# Fitting a helical minibinder to a STAS/SEC14 domain

The target was a STAS/SEC14 domain-containing protein from Bacteroidota: MSTVVSQAEKVTIKEQTDVQAAMITFHGSLKSEEYRAAMLSNYDLCQQPHIKNWLQNNTDAGVLSLDDQKWVSENLIPKAAQEVEKIAVVVSKDVFRKFAAKNILDKQKGKLNFQYFNNLEDAKAWLKA

The starting design was a 72-residue minibinder: SEEFEELSEEELEEELEKEIKLYEEIIEKRKDKLSPITQQIMYQFIELAKYGKRTPETLEAMKEFKKEVLNQ

Folding the sequences together gives this model.
Amino acid sequence: MSTVVSQAEKVTIKEQTDVQAAMITFHGSLKSEEYRAAMLSNYDLCQQPHIKNWLQNNTDAGVLSLDDQKWVSENLIPKAAQEVEKIAVVVSKDVFRKFAAKNILDKQKGKLNFQYFNNLEDAKAWLKA
Amino acid sequence: SEEFEELSEEELEEELEKEIKLYEEIIEKRKDKLSPITQQIMYQFIELAKYGKRTPETLEAMKEFKKEVLNQ
């Protein structure tokens, strides 16, 4: 089950109740202001007590500017990680190969709170586990 | 690798933190030379090392990708 929370031409925010996730999906590239506002909106959704997870679908996302990559890494992810139990990020197959070719996704020890996937179905399955 | 299996949990944590700092220094000092996709992948490794799979395999992969970046 999903409920659309907001939708624009290049970004959709949905509540995915079957995985208790705030899901943000990008298509192409956004202006920095629009990108950051969308990420902060999904962060605001994550603060609701029934939302336990962040699900980000970057399959069709454009590459971020360098300033936006730094902002995400230094500002957004640390805040989101404090609010949710798991963060799942779906990336393009080209990006995913860097992780899969190094064989780092096959061993699970302890608690994993953050993971990359090459498809949405695997990400949702991981969030349900 | 079997040599990484000999690291204690504390030693692995220390090595991961050291590698994260090296990544951050490379990004900061080489941002004008690194392609946007390369920088994105470096940040993704940092995020994995901080919040995700904190294993010897992740450390090994970070060191190998760093070599690829530095050879460019």
């Amino acid at each position: 089950m999903s409920t659309v929370v907001s939708q624009a031409e290049k970004v959709t925010i949905k509540e995915q109740t079957d995985v208790q996730a705030a899901m943000i999906t990008f298509h192409g590239s956004l202006k920095s202001e629009e990108y950051r506002a969308a990420m902060l909106s999904n962060y605001d959704l994550c603060q609701q007590p029934h939302i336990k997870n962040w699900l980000q679908n970057n399959t069709d996302a454009g590459v971020l500017s360098l300033d936006d990559q730094k902002w995400v890494s230094e500002n957004l992810i640390p805040k989101a990680a404090q609010e949710v139990e798991k963060i799942a990020v779906v990336v393009s197959k080209d990006v995913f190969r860097k992780f899969a070719a190094k064989n780092i996704l096959d061993k699970q020890k302890g608690k994993l709170n953050f993971q990359y996937f090459n498809n949405l179905e695997d990400a949702k399955a991981w969030l349900k586990a | 690798s079997e040599e990484f299996e000999e690291l204690s949990e504390e030693e692995l944590e220390e090595e991961l933190e050291k590698e994260i700092k090296l990544y951050e220094e490379i990004i900061e000092k080489r941002k004008d030379k690194l392609s946007p996709i390369t920088q994105q992948i470096m940040y993704q490794f940092i995020e994995l090392a901080k919040y995700g799979k904190r294993t010897p395999e992740t450390l090994e992969a970070m060191k190998e990708f760093k070599k690829e970046v530095l050879n460019q």

The binder's second helix lay across a largely hydrophobic site that included target L66, I77, F99, F114 and Y116. Alongside it, glutamates on the third helix paired with target K98, K102 and K107.

Every structure and binding outcome here was computed, and none was measured. Each mutant was made from the best design so far, called the parent, and compared with it.

## The central helix and its flanks

The first replacement, I37L, changed a helix 2 isoleucine that only grazed target V63 and V95. Predicted binding was on par with the parent's, so I37 stayed. Leucine grazed the same valines, suggesting that this loose contact hardly distinguished the two isomers. Elsewhere, binder K53 gained a hydrogen bond to the backbone of target N103.

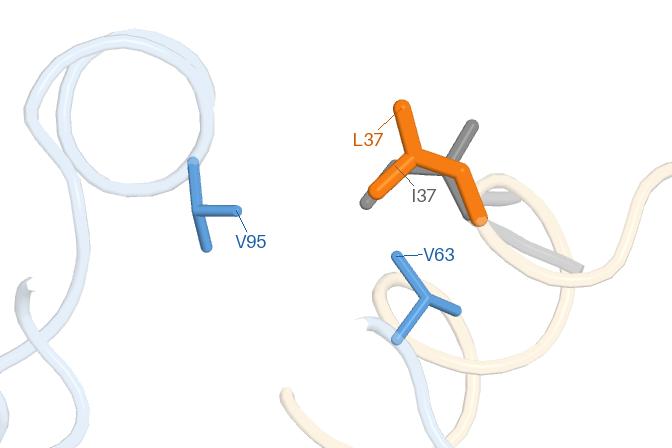
I37L beside target V63 and V95, with the old side chain in gray, the new one in orange and target residues in blue. Throughout, dashed lines are the polar contacts of just the one model drawn; the description keeps to bonds found in a majority of the models.

T58V and A61I added hydrophobic surface to helix 3, where the threonine had brushed target I104 and the alanine had rested against K102. The pair was predicted to reduce affinity and was dropped. The mutant could not be placed reliably on the target. Isoleucine may have crowded K102, but neither replacement was tried alone.

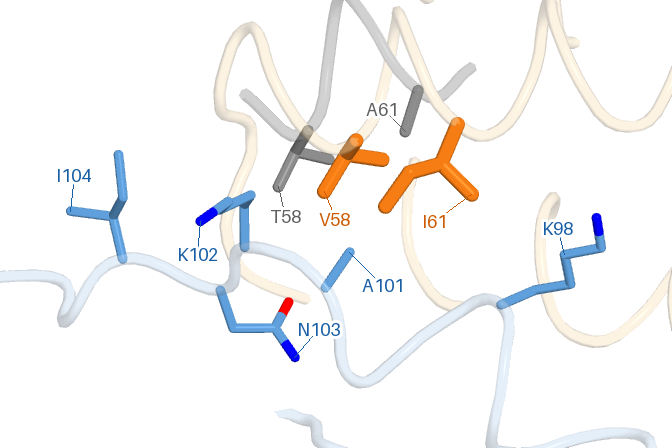
T58V and A61I near target K98, K102 and I104.

E28D changed a helix 1 residue with no steady target contact, while its partner Y51V removed a helix 2 ring lying against target I77, A81 and F114. The tyrosine also shared a backbone hydrogen bond with F114. I'd call this mutant a predicted loser. No dependable binding mode emerged, plausibly because valine could not cover the same patch, though E28D may have contributed.

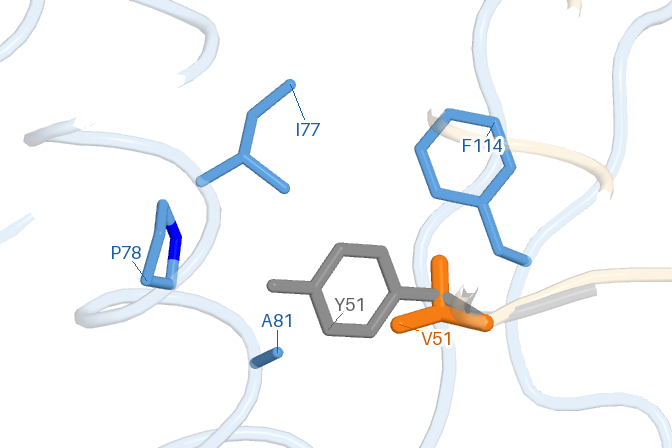
Y51V laid onto the parent's pose, near target I77, P78, A81 and F114.

L48T put a smaller, more polar residue where a helix 2 leucine had met target Y116. Modelled binding was about unchanged, and the parent stayed. Threonine only skimmed target F99 and Y116. Binder Q44 lost its backbone hydrogen bond to Y116 and binder E64 its salt bridge to K102, perhaps offset by a new bond from binder Y51 to the backbone of target S73.

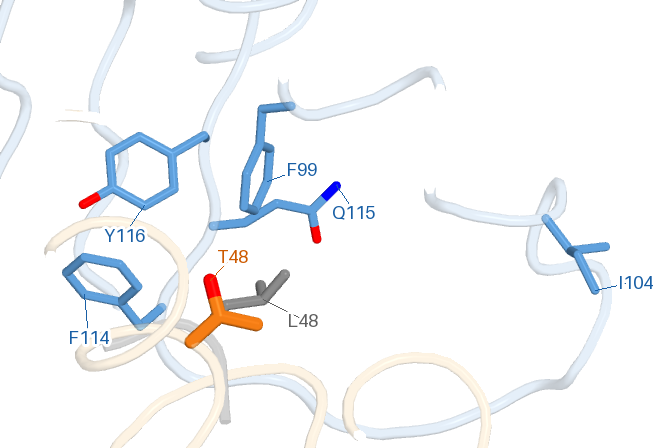
L48T beside target F99, F114 and Y116.

## The lysine rim and the patch around target I77

E57D shortened a helix 3 glutamate that formed a salt bridge with target K107. The prediction favored this mutant, and it became the parent. Aspartate sat against target K102, while binder K53 gained a hydrogen bond to the backbone of target N103. A shorter side chain may have fitted this rim better while keeping a negative charge near the lysines.

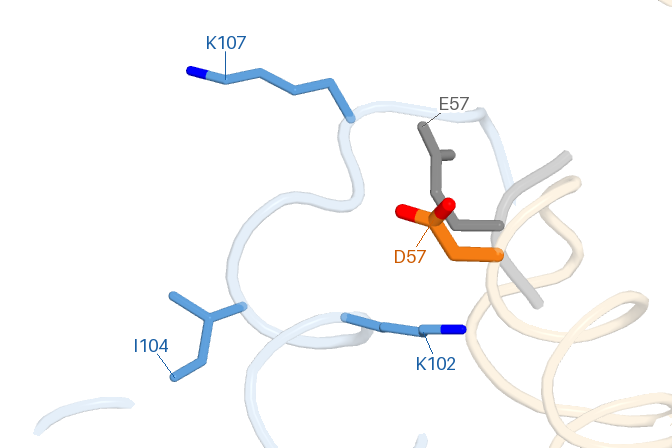
E57D among target K102, I104 and K107.

E47L replaced a helix 2 glutamate that hydrogen-bonded to target S73 and leaned on I77 and F114. It was predicted to enhance affinity and was carried forward with E57D. Leucine gave up the hydrogen bond but touched all three residues, and binder Y51 picked up target P78. Burying a carboxylate is costly, so this greasy patch probably preferred a hydrocarbon.

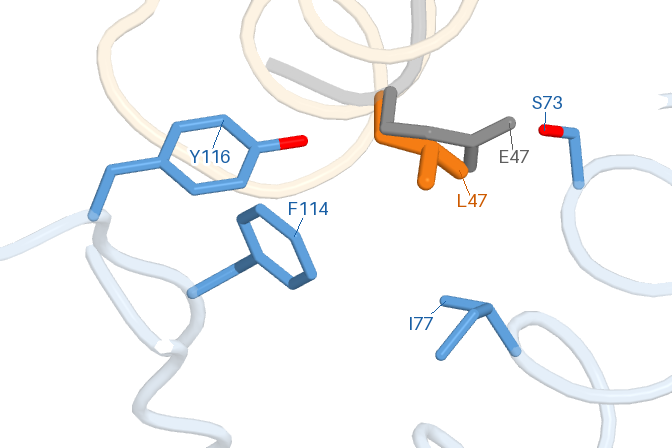
E47L beside target S73, I77, F114 and Y116.

## The binder's loop and the edge near target V63

K53M removed the charge from a loop residue that rested on target I104. I'd call it a loser for predicted binding, and lysine stayed. Methionine lay against target N103 and Q115 instead. Trading a hydrophobic neighbor for two polar ones may have been a poor deal for a nonpolar side chain.

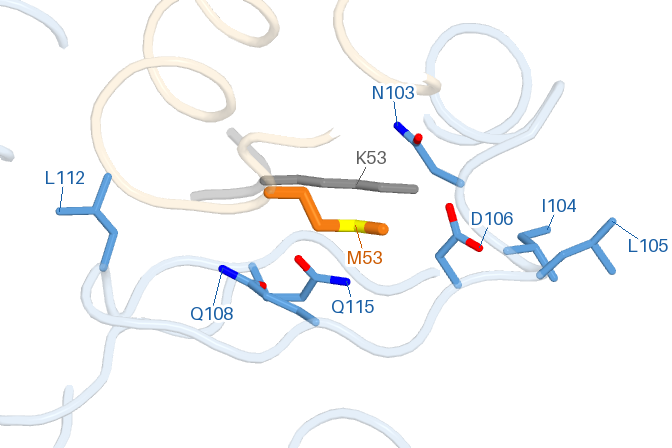
K53M near target N103, I104 and Q115.

K31E reversed the charge of a helix 1 residue that just reached target L66. Computed binding hardly moved, and the replacement was not kept. Glutamate made the same glancing contact, so this position was probably too peripheral for its charge to matter.

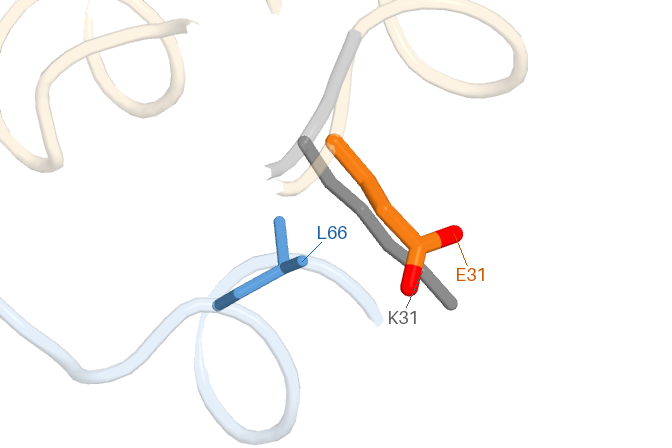
K31E beside target L66.

I37W and Q40L came together early in helix 2, where the isoleucine had grazed target V63 and V95 and the glutamine had pressed against V63 and Q69. The pair was expected to weaken binding greatly, and no trustworthy complex was found. Tryptophan's bulk or the loss of glutamine's polar tip could have been responsible.

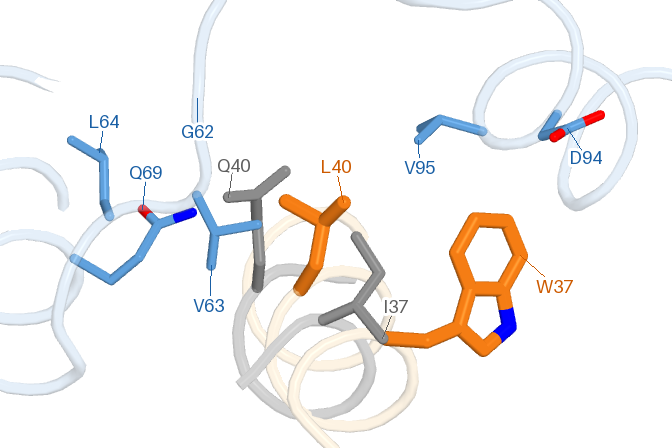
I37W and Q40L near target V63, Q69, D94 and V95.

## Around target F99, I104 and F114

I41W and F45M changed two helix 2 residues that touched target K98, with the phenylalanine also meeting F99. Modelled association was disfavored relative to the parent. Tryptophan stayed on K98, and methionine contacted F99 and I104. Binder Y51 gained a backbone hydrogen bond with target F114, but binder E68 lost its salt bridge to K98. That loss or the missing phenyl ring may have outweighed the gains.

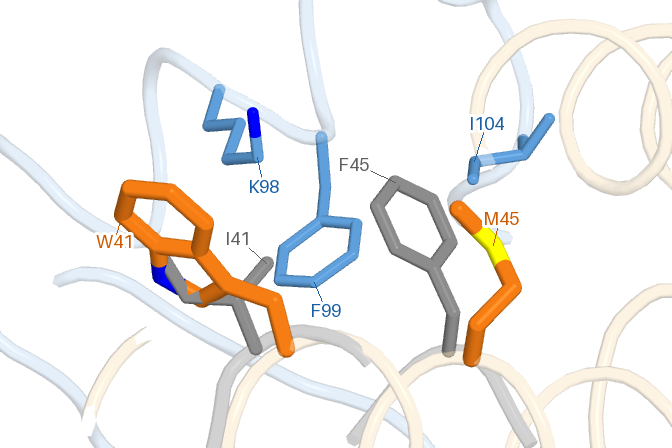
I41W and F45M beside target K98, F99 and I104.

K53Y put an aromatic ring in place of the loop lysine on target I104. Predicted affinity fell sharply, and the binder had no reliable placement. A broad, rigid ring may not have fitted where a flexible lysine could.

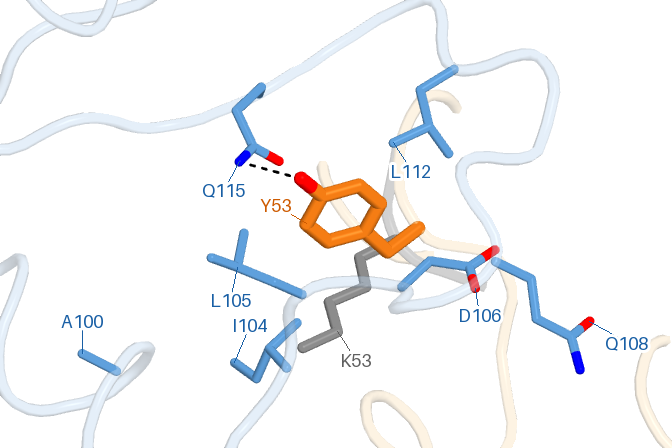
K53Y near target I104, L105 and L112.

L47I moved the branch point of the binder leucine nestled against target S73, I77 and F114. The prediction made this one a loser. Isoleucine touched the same three residues and binder K53 added target D106, so the contacts did not explain the drop. Branching next to the backbone suits helices less well, which may have mattered.

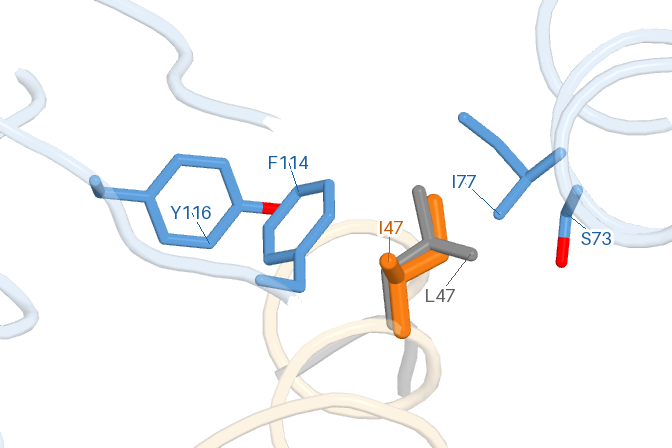
L47I beside target S73, I77 and F114.

## Both ends of the central helix

Q40Y enlarged the binder glutamine lying against target V63 and Q69. It was expected to weaken binding, and the parent stood. Tyrosine kept Q69 but exchanged V63 for V95. Binder Q44, D57 and E64 gained polar links to target Y116, N103 and K102, respectively. Those additions were apparently not enough, perhaps because glutamine fitted the space beside V63 better.

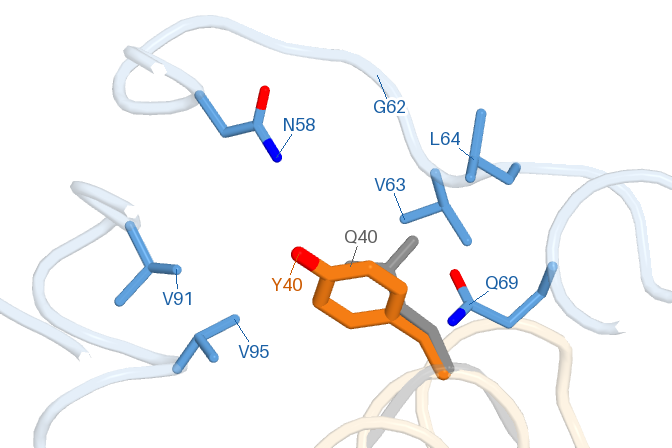
Q40Y among target V63, Q69 and V95.

F45A and Y51E removed two binder rings, the first from target K98 and F99 and the second from I77, P78, A81 and F114. Predicted association was strongly disfavored, with no convincing docked arrangement. Losing so much hydrophobic surface while bringing a charge to a nonpolar patch was a likely cause, though each replacement's share was unknown.

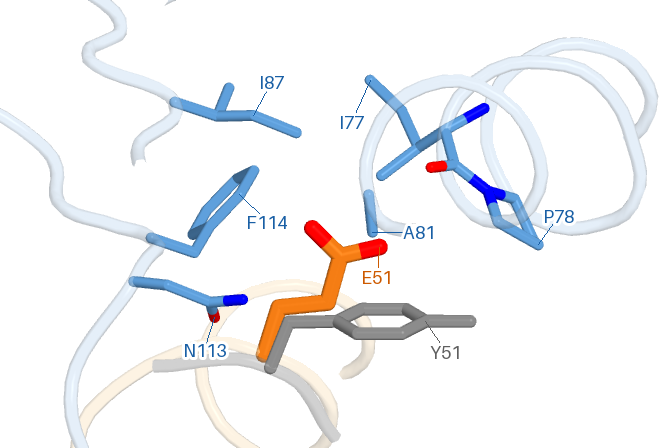
Y51E laid onto the parent's pose, near target I77, P78, A81 and F114.

K53S and A61G trimmed the loop lysine on target I104 and a helix 3 alanine that now only brushed K98. Computed affinity dropped steeply, and the binding mode was uncertain. Glycine may have loosened helix 3, but its effect could not be separated from the serine's.

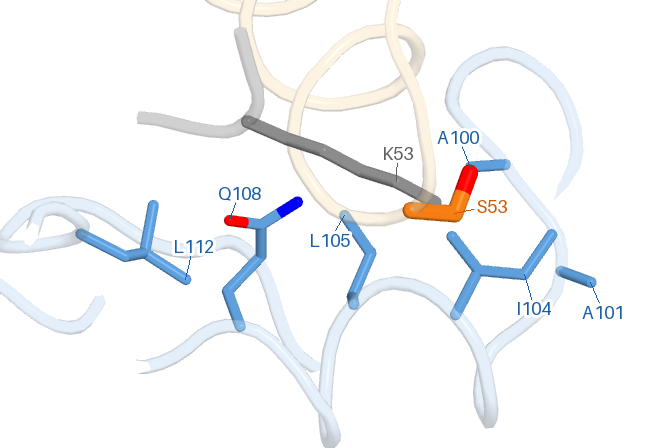
K53S laid onto the parent's pose, near target I104, L105 and L112.

## The surface around target Y116

P36F and Q44L changed two helix 2 residues. The proline had lightly touched target V63 and L66, while the glutamine had sat against F99 and Y116, its backbone hydrogen-bonded to Y116. I'd call the pair a predicted loser. Phenylalanine settled on V63, and leucine kept the glutamine's contacts. Binder I37 and F45 picked up target K98 and K102, respectively, and binder E68 switched its salt bridge from K98 to K102. None of this clearly explained the decline.

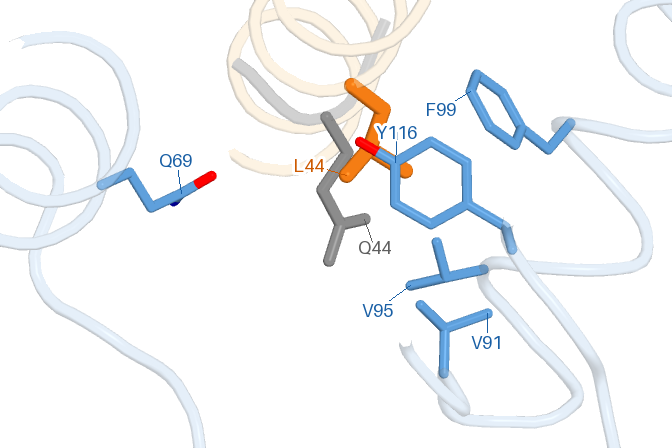
Q44L near target V95, F99 and Y116.

P36Y and Q44W put larger residues at the same binder positions, replacing the proline near target V63 and L66 and the glutamine on F99 and Y116. Binding was expected to be much weaker. Tyrosine met V63, and tryptophan reached target V91 and V95 while keeping the old contacts. Touching more residues need not mean fitting better, and the added bulk may have kept the helix from seating well.

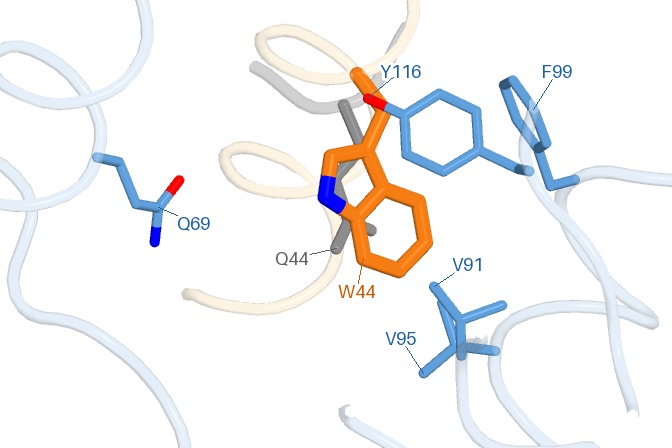
Q44W among target V91, V95, F99 and Y116.

I37E and L47Q made two binder positions polar, one grazing target V63 and V95 and the other lying against S73, I77 and F114. The model favored the parent over this mutant. Glutamate rested on V63, and glutamine hydrogen-bonded to S73 while still touching I77 and F114. Binder Y51 gained backbone bonds with target N113 and F114, and binder E64 a salt bridge with K102. The result fitted a preference for leucine at 47, although I37E could also have hurt.

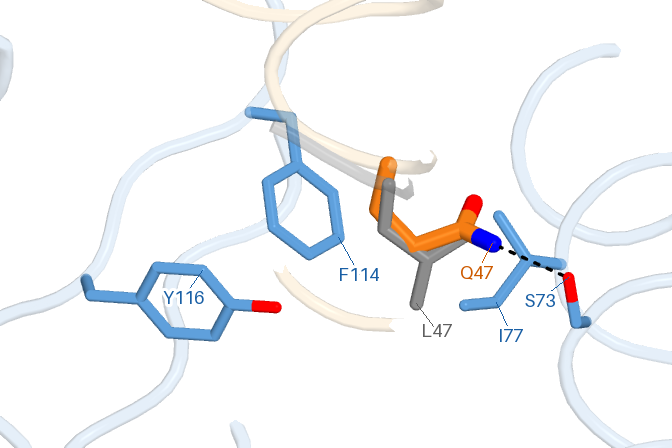
L47Q beside target S73, I77 and F114.

Q44A and K53A cut two binder side chains back to methyl groups: the glutamine on target F99 and Y116, and the lysine on I104. The pair was predicted to enhance affinity greatly and became the parent. A44 kept both contacts and the backbone bond to Y116, while A53 only skimmed target I104, K107 and K109.

The binder also shifted. On helix 1, E24 met target K70, and I27 and E28 met L66. Binder Q39 left L66, and binder Y43 left K70 and S73. Less bulk may have let the helices settle into a better position, though neither alanine could be credited alone.

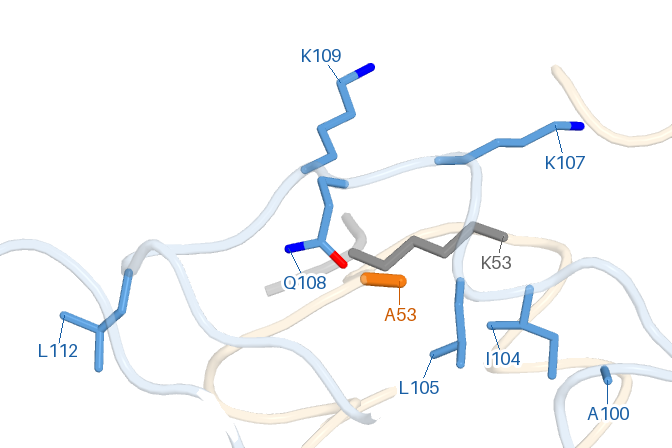
K53A near target I104, K107 and K109.

## What this target wants from a binder

The best design carried Q44A, E47L, K53A and E57D, and was predicted to bind far better than the start, with a confidently modelled interface: SEEFEELSEEELEEELEKEIKLYEEIIEKRKDKLSPITQQIMYAFILLAKYGARTPDTLEAMKEFKKEVLNQ

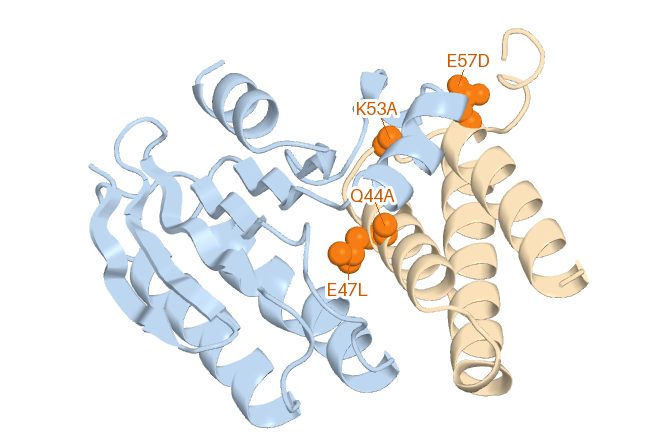
The final complex, with the target in pale blue, the binder in pale orange and side chains that differ from the start as orange spheres.

The predictions favored a hydrophobic face on helix 2. Binder I41 and F45 covered target V95, K98 and F99, while binder L47 and Y51 covered I77 and F114. At 47, leucine beat both glutamate and isoleucine in single replacements. The rings at 45 and 51 looked worth keeping, although they were only removed in double mutants. Position 48 tolerated threonine.

Around that face, the models favored polar partners. Binder Q40 and Y43 hydrogen-bonded to the target backbone at A61, L64 and L66. On helix 3, the acidic D57, E64 and E68 paired with target K107, K102 and K98, with aspartate preferred over glutamate at 57.

The largest predicted gain came from alanines at 44 and 53 together. Smallness was no guarantee, since serine at 53 with glycine at 61 fared very poorly. The predictions argued against methionine or tyrosine at 53 and tyrosine at 40 and, less directly, against bulky hydrophobic replacements at 36, 37 and 44, even where these added contacts.